# Mutating a minibinder against a Lactobacillales nucleotidyltransferase family protein

The target is a nucleotidyltransferase family protein from Lactobacillales.

Target sequence: MDEEQLKTLLLANEPISRILTIIRDLKLSDAWLCAGTLRNFIWNYLSGKPAFDKETDIDVVFFDQTISYEKTLRIEKELQAAYPAYQWELKNQIYMHVHSPNTEPYHNSCDAIAKYPEKCTALAARINDKGKLELFLPYGLEDIVQFKVAPTPHFLADEERMRVYQQRLLKKHWQNKWPQLQFLKGD

Starting binder: SREERERRMDRLAERVAVPAARRGRNDLKSVFWEAKLIPDEDPAGFLRLYVRFLEIAQEILDAER

The predicted pose of the binder on its target:
């Protein structure tokens, strides 16, 4: 699977295509579908399972200093009410650096995504202003298509971030869904 | 449960992140991570840091009113 094949699969999947359109129409600044939504889609597809799992979280991020925490929760609640088939999770990236030890505030959504715990989680998609599907793949697709779980450089560089990484993996139990996963220390 | 307390910590940390930074409350983030990294075998240690985290977050919220 390469980038063009992934774009084709995402657009051909009716729930994903609809979700991408909904996110575009929110008109939130620097908004992306990201993280577990895309990771799980790819792993399910490569495992011969239905790619979209209706029980997966729909991870939506944006970056806007003018939108408060409380306003973000209100927008998320409105999404959940309007589209109850999906498990929306909406996060303004201006405050999300608090979840990563020794991490400065992010500059934009892509900056935050590139600093997620695992390379396989650090990916995003959106419909751009030209109506085209755009991918953000700071670490490519190599690890995710090979079922490799490895920390991002941001996490690998700090002992406290690596402890968070290890605790996160212990709690996720991903190997129950994808037994072929290989957990690597990092490059 | 510890999981429920950690979720409350996550939401509260997000809620106060901007005012904490504006007020120079670097202790919020330090206590947050100290609590998150306490082993499950030390529940009393977790609870002490959890209460301290809640106290700091409340001080920040009170200062914003």
């Amino acid at each position: 699977m390469d980038e063009e094949q992934l774009k084709t699969l995402l657009l051909a999947n009716e729930p994903i295509s609809r979700i991408l359109t909904i996110i575009r129409d929110l008109k939130l600044s620097d908004a992306w579908l990201c993280a577990g939504t895309l990771r799980n889609f790819i792993w399910n597809y490569l495992s011969g399972k239905p790619a979209f799992d209706k029980e997966t979280d729909i991870d939506v991020v944006f970056f806007d200093q003018t939108i408060s925490y409380e306003k973000t929760l209100r927008i998320e609640k409105e999404l959940q009410a309007a589209y109850p088939a999906y498990q929306w999770e909406l996060k303004n990236q201006i405050y999300m650096h608090v979840h990563s030890p020794n991490t400065e505030p992010y500059h934009n959504s892509c900056d935050a995504i590139a600093k997620y715990p695992e390379k396989c989680t650090a990916l995003a998609a959106r419909i751009n202003d030209k109506g085209k599907l755009e991918l953000f793949l700071p670490y490519g697709l190599e690890d995710i298509v090979q079922f490799k779980v490895a920390p991002t450089p941001h996490f690998l560089a700090d002992e406290e971030r690596m402890r968070v990484y290890q605790q996160r993996l212990l709690k996720k139990h991903w190997q129950n869904k994808w037994p072929q996963l290989q957990f690597l220390k990092g490059d | 449960s510890r999981e429920e307390r950690e979720r409350r910590m996550d939401r509260l940390a997000e809620r106060v992140a901007v005012p904490a930074a504006r007020r120079g409350r670097n202790d919020l983030k330090s206590v947050f991570w100290e609590a998150k990294l306490i082993p499950d075998e030390d529940p009393a240690g977790f609870l002490r840091l959890y209460v301290r985290f809640l106290e700091i977050a409340q001080e920040i919220l009170d200062a914003e009113r």

Every structure and effect on binding described here is a computed prediction, not a measurement.

## 1. What does K29L/W33R do?

Predicted affinity decreases sharply, and the mutant cannot be placed reliably. In the starting binder's second helix, Lys29 hydrogen-bonds to the backbone of target Thr103, while Trp33 lies against target His99, Ser100, Pro101 and Val164. Leucine's side chain cannot hydrogen-bond and arginine lacks a broad ring, so either could contribute.

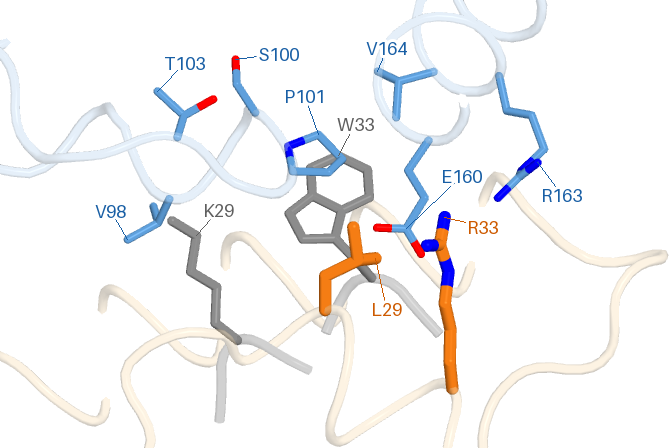
K29L/W33R overlaid on the earlier pose near target Val98, Pro101 and Thr103, with old side chains gray, new ones orange and target residues blue. Only one of the repeated predictions is pictured each time, with dashes for its possible hydrogen bonds; the text follows the consensus of the predictions, so the two can differ.

## 2. How does R15S/F32M fare?

It is predicted to destabilize the complex severely, leaving no dependable pose. Binder Arg15, in the first helix, rests on target Tyr69 and forms a salt bridge with Glu70. Serine is short and uncharged, making it the likelier cause, since binder Phe32 only grazes the target.

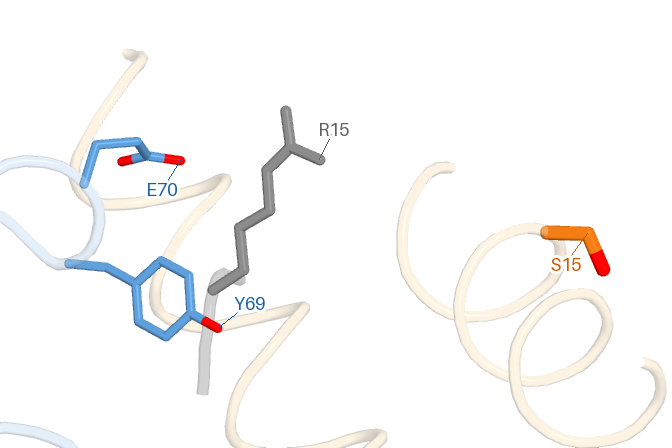
R15S overlaid on the earlier pose beside target Tyr69 and Glu70.

## 3. What happens with W33R/L37M?

Predicted affinity is essentially unchanged, so the starting design stays. Binder Arg33 gives up most of tryptophan's contacts but keeps target Pro101 and forms a salt bridge with Glu160. Binder Met37 extends from target Arg163 to Val164 and Gln167. Gains may offset losses, and W33R's tolerance here casts suspicion on K29L in the first mutant.

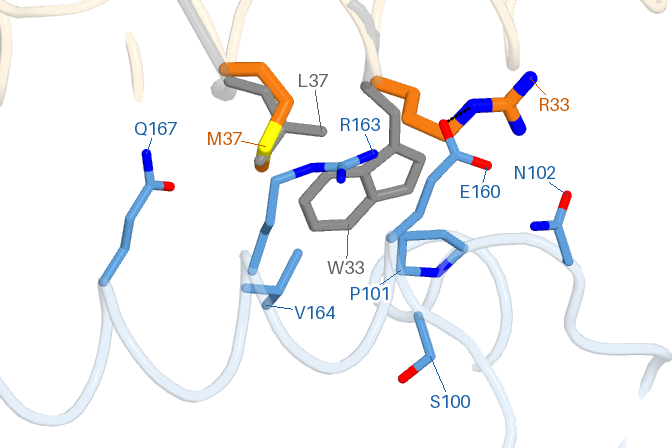
W33R/L37M near target Pro101, Glu160, Arg163, Val164 and Gln167.

## 4. What is the effect of A13L/K29R?

Predicted affinity increases, making this the best design so far. Binder Leu13 packs against target Val98 and His99, where alanine hardly reached. Binder Arg29 keeps lysine's bond to the backbone of target Thr103 and adds those of His97 and Ser100. Its branched tip suits a loop's backbone oxygens, though either mutation could explain the gain.

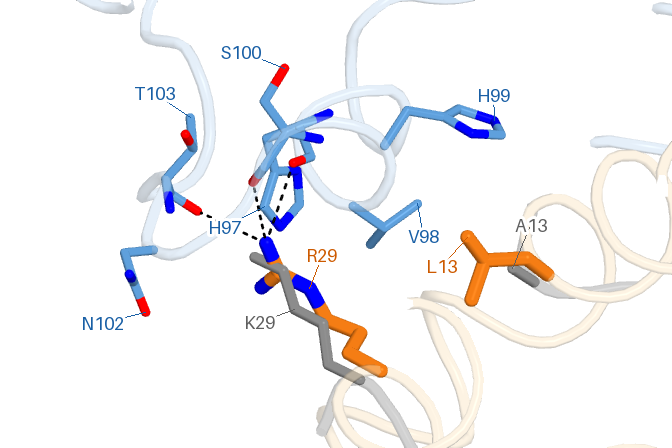
A13L/K29R beside target His97, Val98, His99, Ser100 and Thr103.

## 5. How does R11W/R15Y compare?

This pair is expected to hurt badly, and no trustworthy pose emerges. Binder Arg11 only brushes target Tyr69, whereas tyrosine at 15 removes the charge that pairs with target Glu70. That seems the larger loss, although the bulky tryptophan may also interfere.

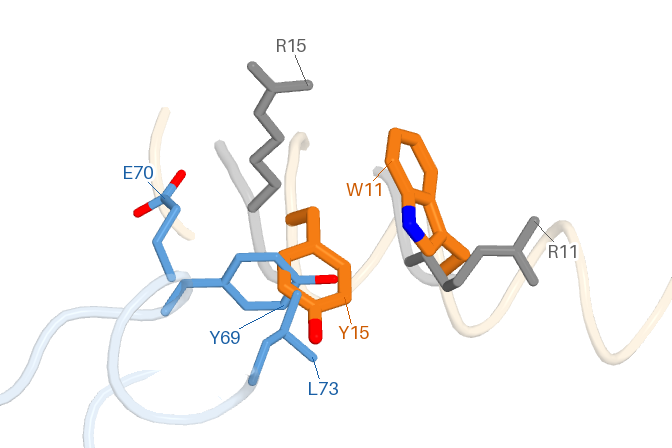
R11W/R15Y overlaid on the earlier pose near target Tyr69, Glu70 and Leu73.

## 6. What does L37F do?

It is predicted to stabilize the complex and joins the best design so far. Binder Leu37 touches target Arg163 and Gln167, and phenylalanine adds Glu160 and Val164. The flat ring probably covers more of this target helix, whose polar side chains offer nonpolar stems to pack against.

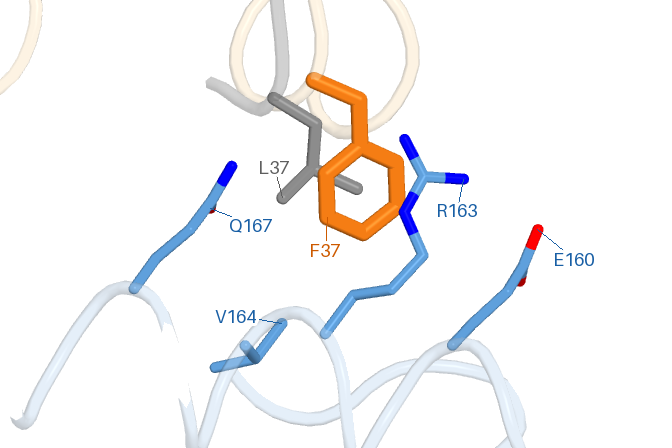
L37F against target Glu160, Arg163, Val164 and Gln167.

## 7. What happens with A17M/W33F?

Predicted affinity falls steeply. Binder Phe33 touches the same target residues as tryptophan, but Met17, in the first helix, keeps target Val98 while losing alanine's contact with Tyr95. Binder Val18 also leaves target Tyr95, and Phe37 leaves Glu160. These modest shifts do not fully explain the drop.

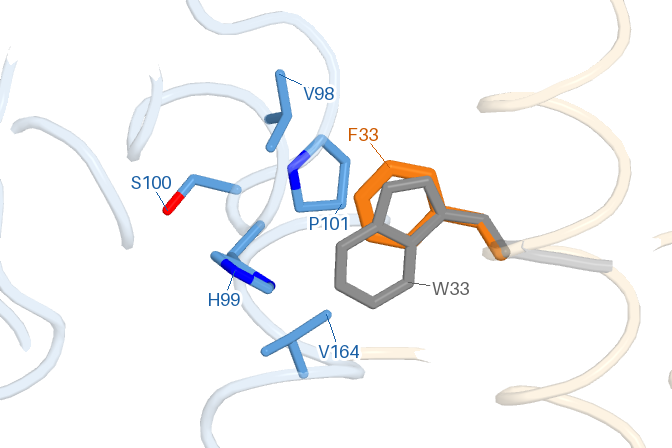
W33F beside target His99, Ser100, Pro101 and Val164.

## 8. How does R15M/F37Y fare?

The mutant is expected to hurt binding considerably. Binder Met15 still lies on target Tyr69 but cannot form the salt bridge with Glu70. Binder Tyr37 retains only target Arg163, perhaps because its hydroxyl fits poorly where phenylalanine sat. Both positions lose contacts, so neither takes sole blame.

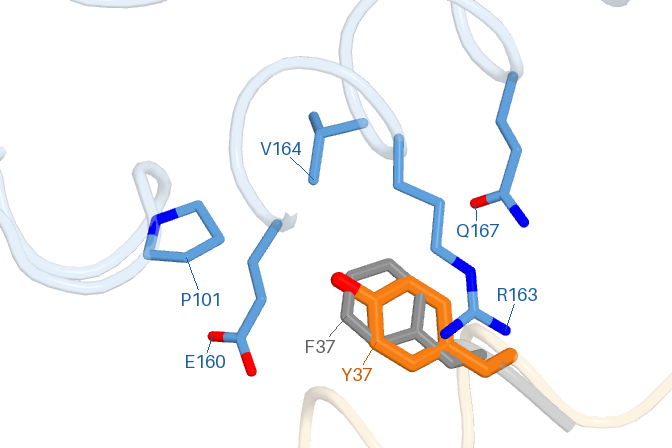
F37Y near target Glu160, Arg163, Val164 and Gln167.

## 9. What is the effect of L13A/I38A?

Predicted affinity increases, and both mutations are carried forward. The restored binder Ala13 still touches target Val98, while loop position 38 has no lasting target contact before or after. Some packing elsewhere even disappears, so the contacts do not explain the gain. Leu13 is evidently dispensable, which suggests K29R drove the earlier improvement.

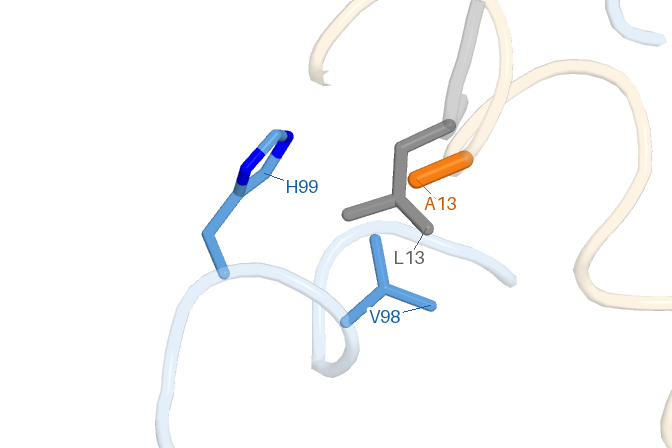
L13A beside target Val98 and His99.

## 10. How does R29N/W33Y compare?

It is predicted to destabilize the complex. Binder Asn29, probably too short, loses arginine's hydrogen bonds to the target backbone. Binder Tyr33 makes its own, to the backbones of target Val98 and Ser100, but no longer packs on Val164. The new bonds apparently fall short of compensating.

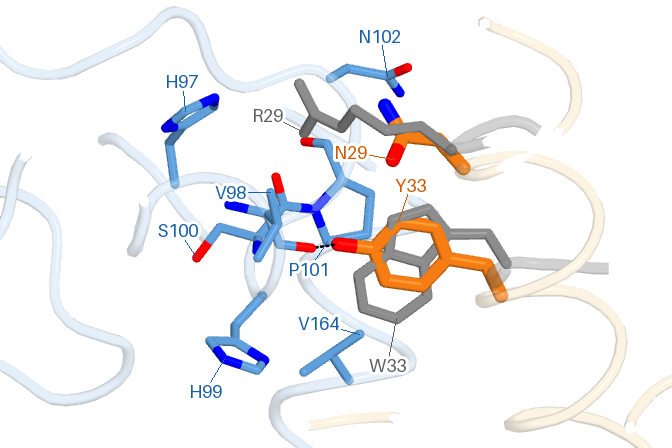
R29N/W33Y near target His97, Val98, Ser100, Pro101 and Val164.

## 11. What does E6W/F37L do?

A large decrease in predicted affinity follows. In the binder's first helix, Trp6 merely rests against target Lys171, where glutamate formed a salt bridge. Binder Leu37 keeps target Arg163 but loses Glu160 and Val164, undoing the packing that phenylalanine brought.

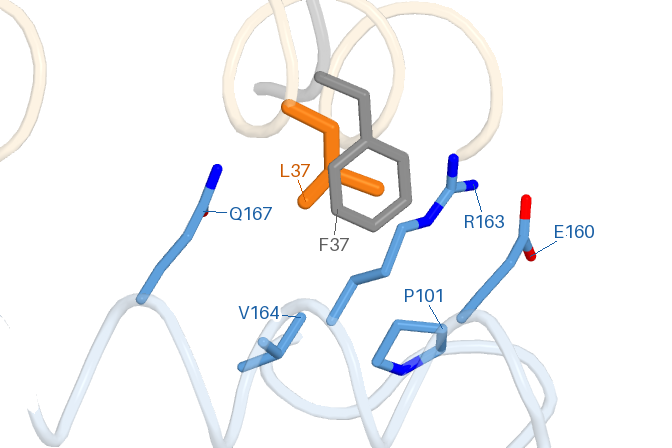
F37L near target Glu160, Arg163 and Val164.

## 12. What happens with R29Y/F37L?

The complex is predicted to be far less stable, and its pose is uncertain. Tyrosine probably cannot reproduce binder Arg29's bonds to the backbones of target His97, Ser100 and Thr103. Leucine also removes the ring at 37, already shown to be favorable.

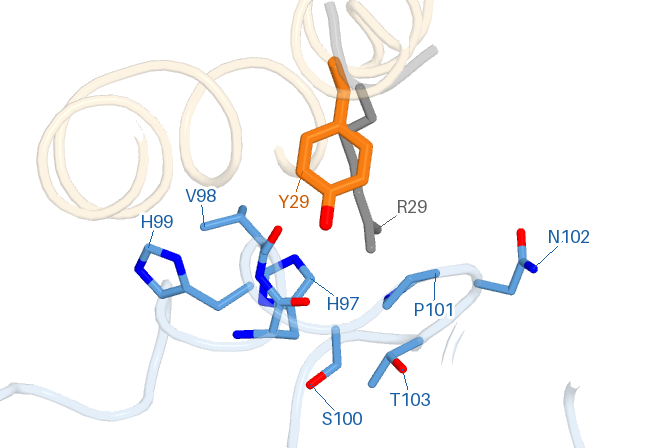
R29Y overlaid on the earlier pose near target His97, Ser100 and Thr103.

## 13. How does E14Y/R29N fare?

Predicted affinity decreases drastically, with no reliable pose. Binder Glu14 nestles among target Tyr69, Tyr95, Met96 and His99, hydrogen-bonding to His99 and forming a salt bridge with Lys91. Tyrosine is bulkier and uncharged. R29N still allowed a pose when paired with W33Y, so E14Y probably adds damage of its own.

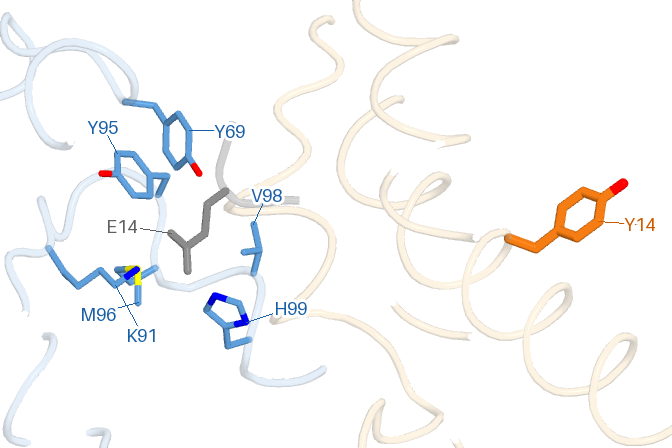
E14Y overlaid on the earlier pose among target Tyr69, Lys91, Tyr95, Met96 and His99.

## 14. What is the effect of E6D/F37Y?

It is expected to hurt a great deal. Binder Asp6 preserves the salt bridge with target Lys171, while Tyr37 again touches only Arg163. The repeated loss of packing points toward the added hydroxyl, although F37Y is not tested alone.

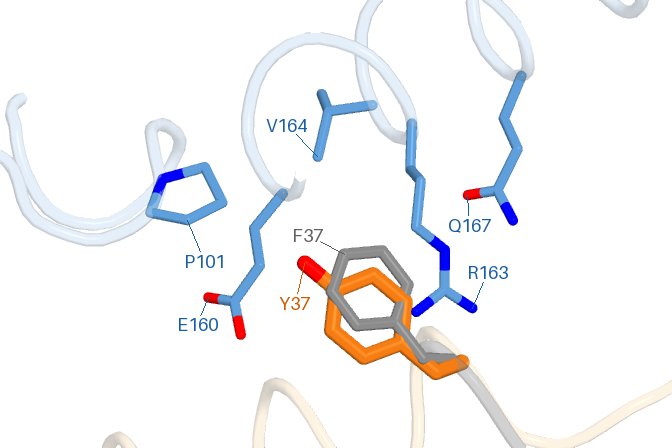
F37Y beside target Glu160, Arg163 and Val164.

## 15. How does R15P/A63R compare?

Predicted affinity drops heavily, and the binder's placement is unreliable. Binder Ala63, in the third helix, has no lasting target contact. Proline at 15 is the likelier cause, since it removes the charge facing target Glu70 and tends to disrupt helices.

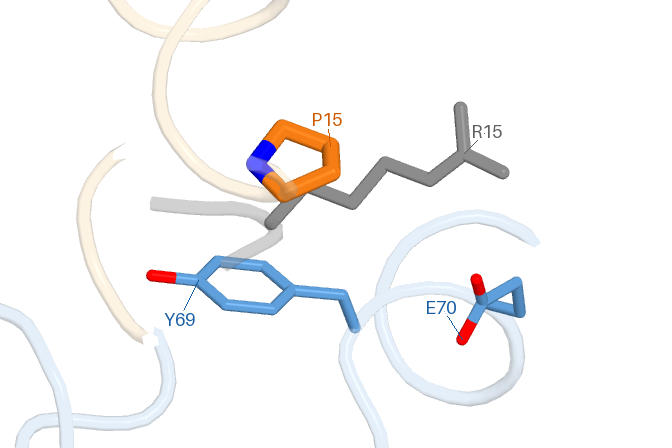
R15P beside target Tyr69 and Glu70.

## 16. What does A44P do?

Predicted affinity holds about steady, and the mutation is not kept. Position 44, in the binder's third helix, makes no consistent target contact as either alanine or proline, which probably explains the indifference.

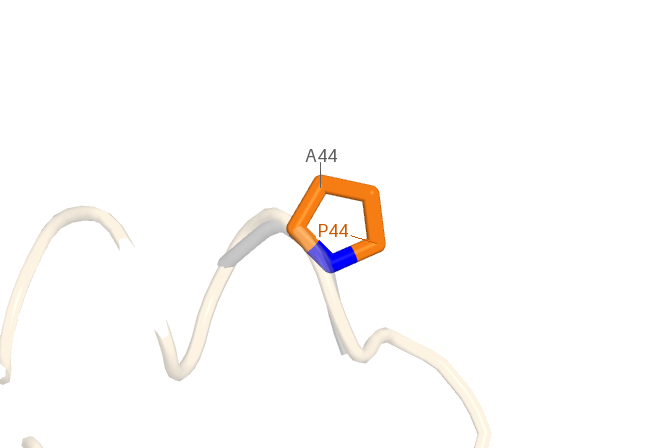
A44P, with no target residue close enough to draw.

## 17. What happens with D10E?

It is predicted to destabilize the complex strongly. Binder Glu10 touches target His99 just as aspartate does. Nearby, binder Glu14 loses its packing on target Tyr95 and gains a hydrogen bond to Tyr69. The longer side chain may disturb this cluster, but the contacts leave the size of the loss unexplained.

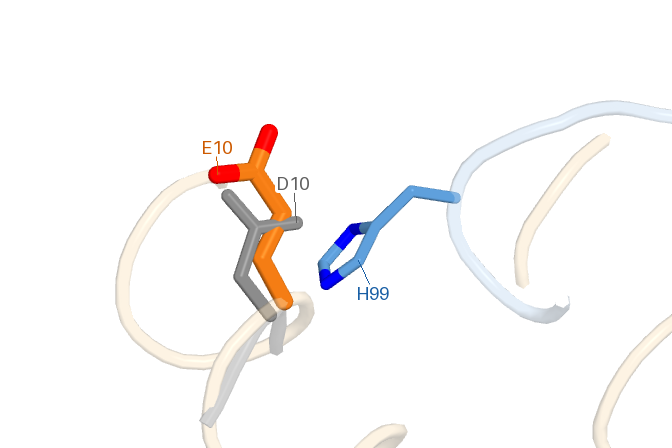
D10E beside target His99.

## The overall best design

Mutant 9 is the overall best, carrying K29R, L37F and I38A. Its modelled interface is confident, and its predicted affinity is far higher than the starting design's.

Final binder: SREERERRMDRLAERVAVPAARRGRNDLRSVFWEAKFAPDEDPAGFLRLYVRFLEIAQEILDAER

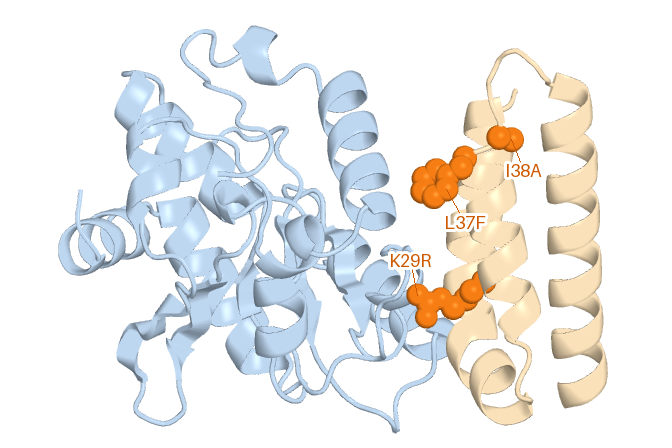
The final complex, with the target pale blue, the binder pale orange and side chains that differ from the start as orange spheres.

## What does this target want?

On the binder's first helix, the predictions favor complementary charges: Glu6 facing target Lys171, Glu14 facing Lys91 and His99, and Arg15 facing Glu70. Every mutant replacing Arg15 does much worse, though each carries another mutation. Position 10 prefers aspartate to glutamate, and alanine suffices at 13 and 17.

On the second helix, they favor Arg29 reaching the target backbone at His97, Ser100 and Thr103, Trp33 covering target His99 through Pro101, and Phe37 against target Glu160, Arg163 and Val164. Position 33 also tolerates arginine when paired with Met37. The cases for Arg29 and Trp33 rest on paired mutations, while a single mutation supports Phe37.

The predictions argue against neutralizing the first helix's salt bridges, lengthening Asp10, putting leucine, asparagine or tyrosine at 29, or replacing Phe37 with leucine or tyrosine.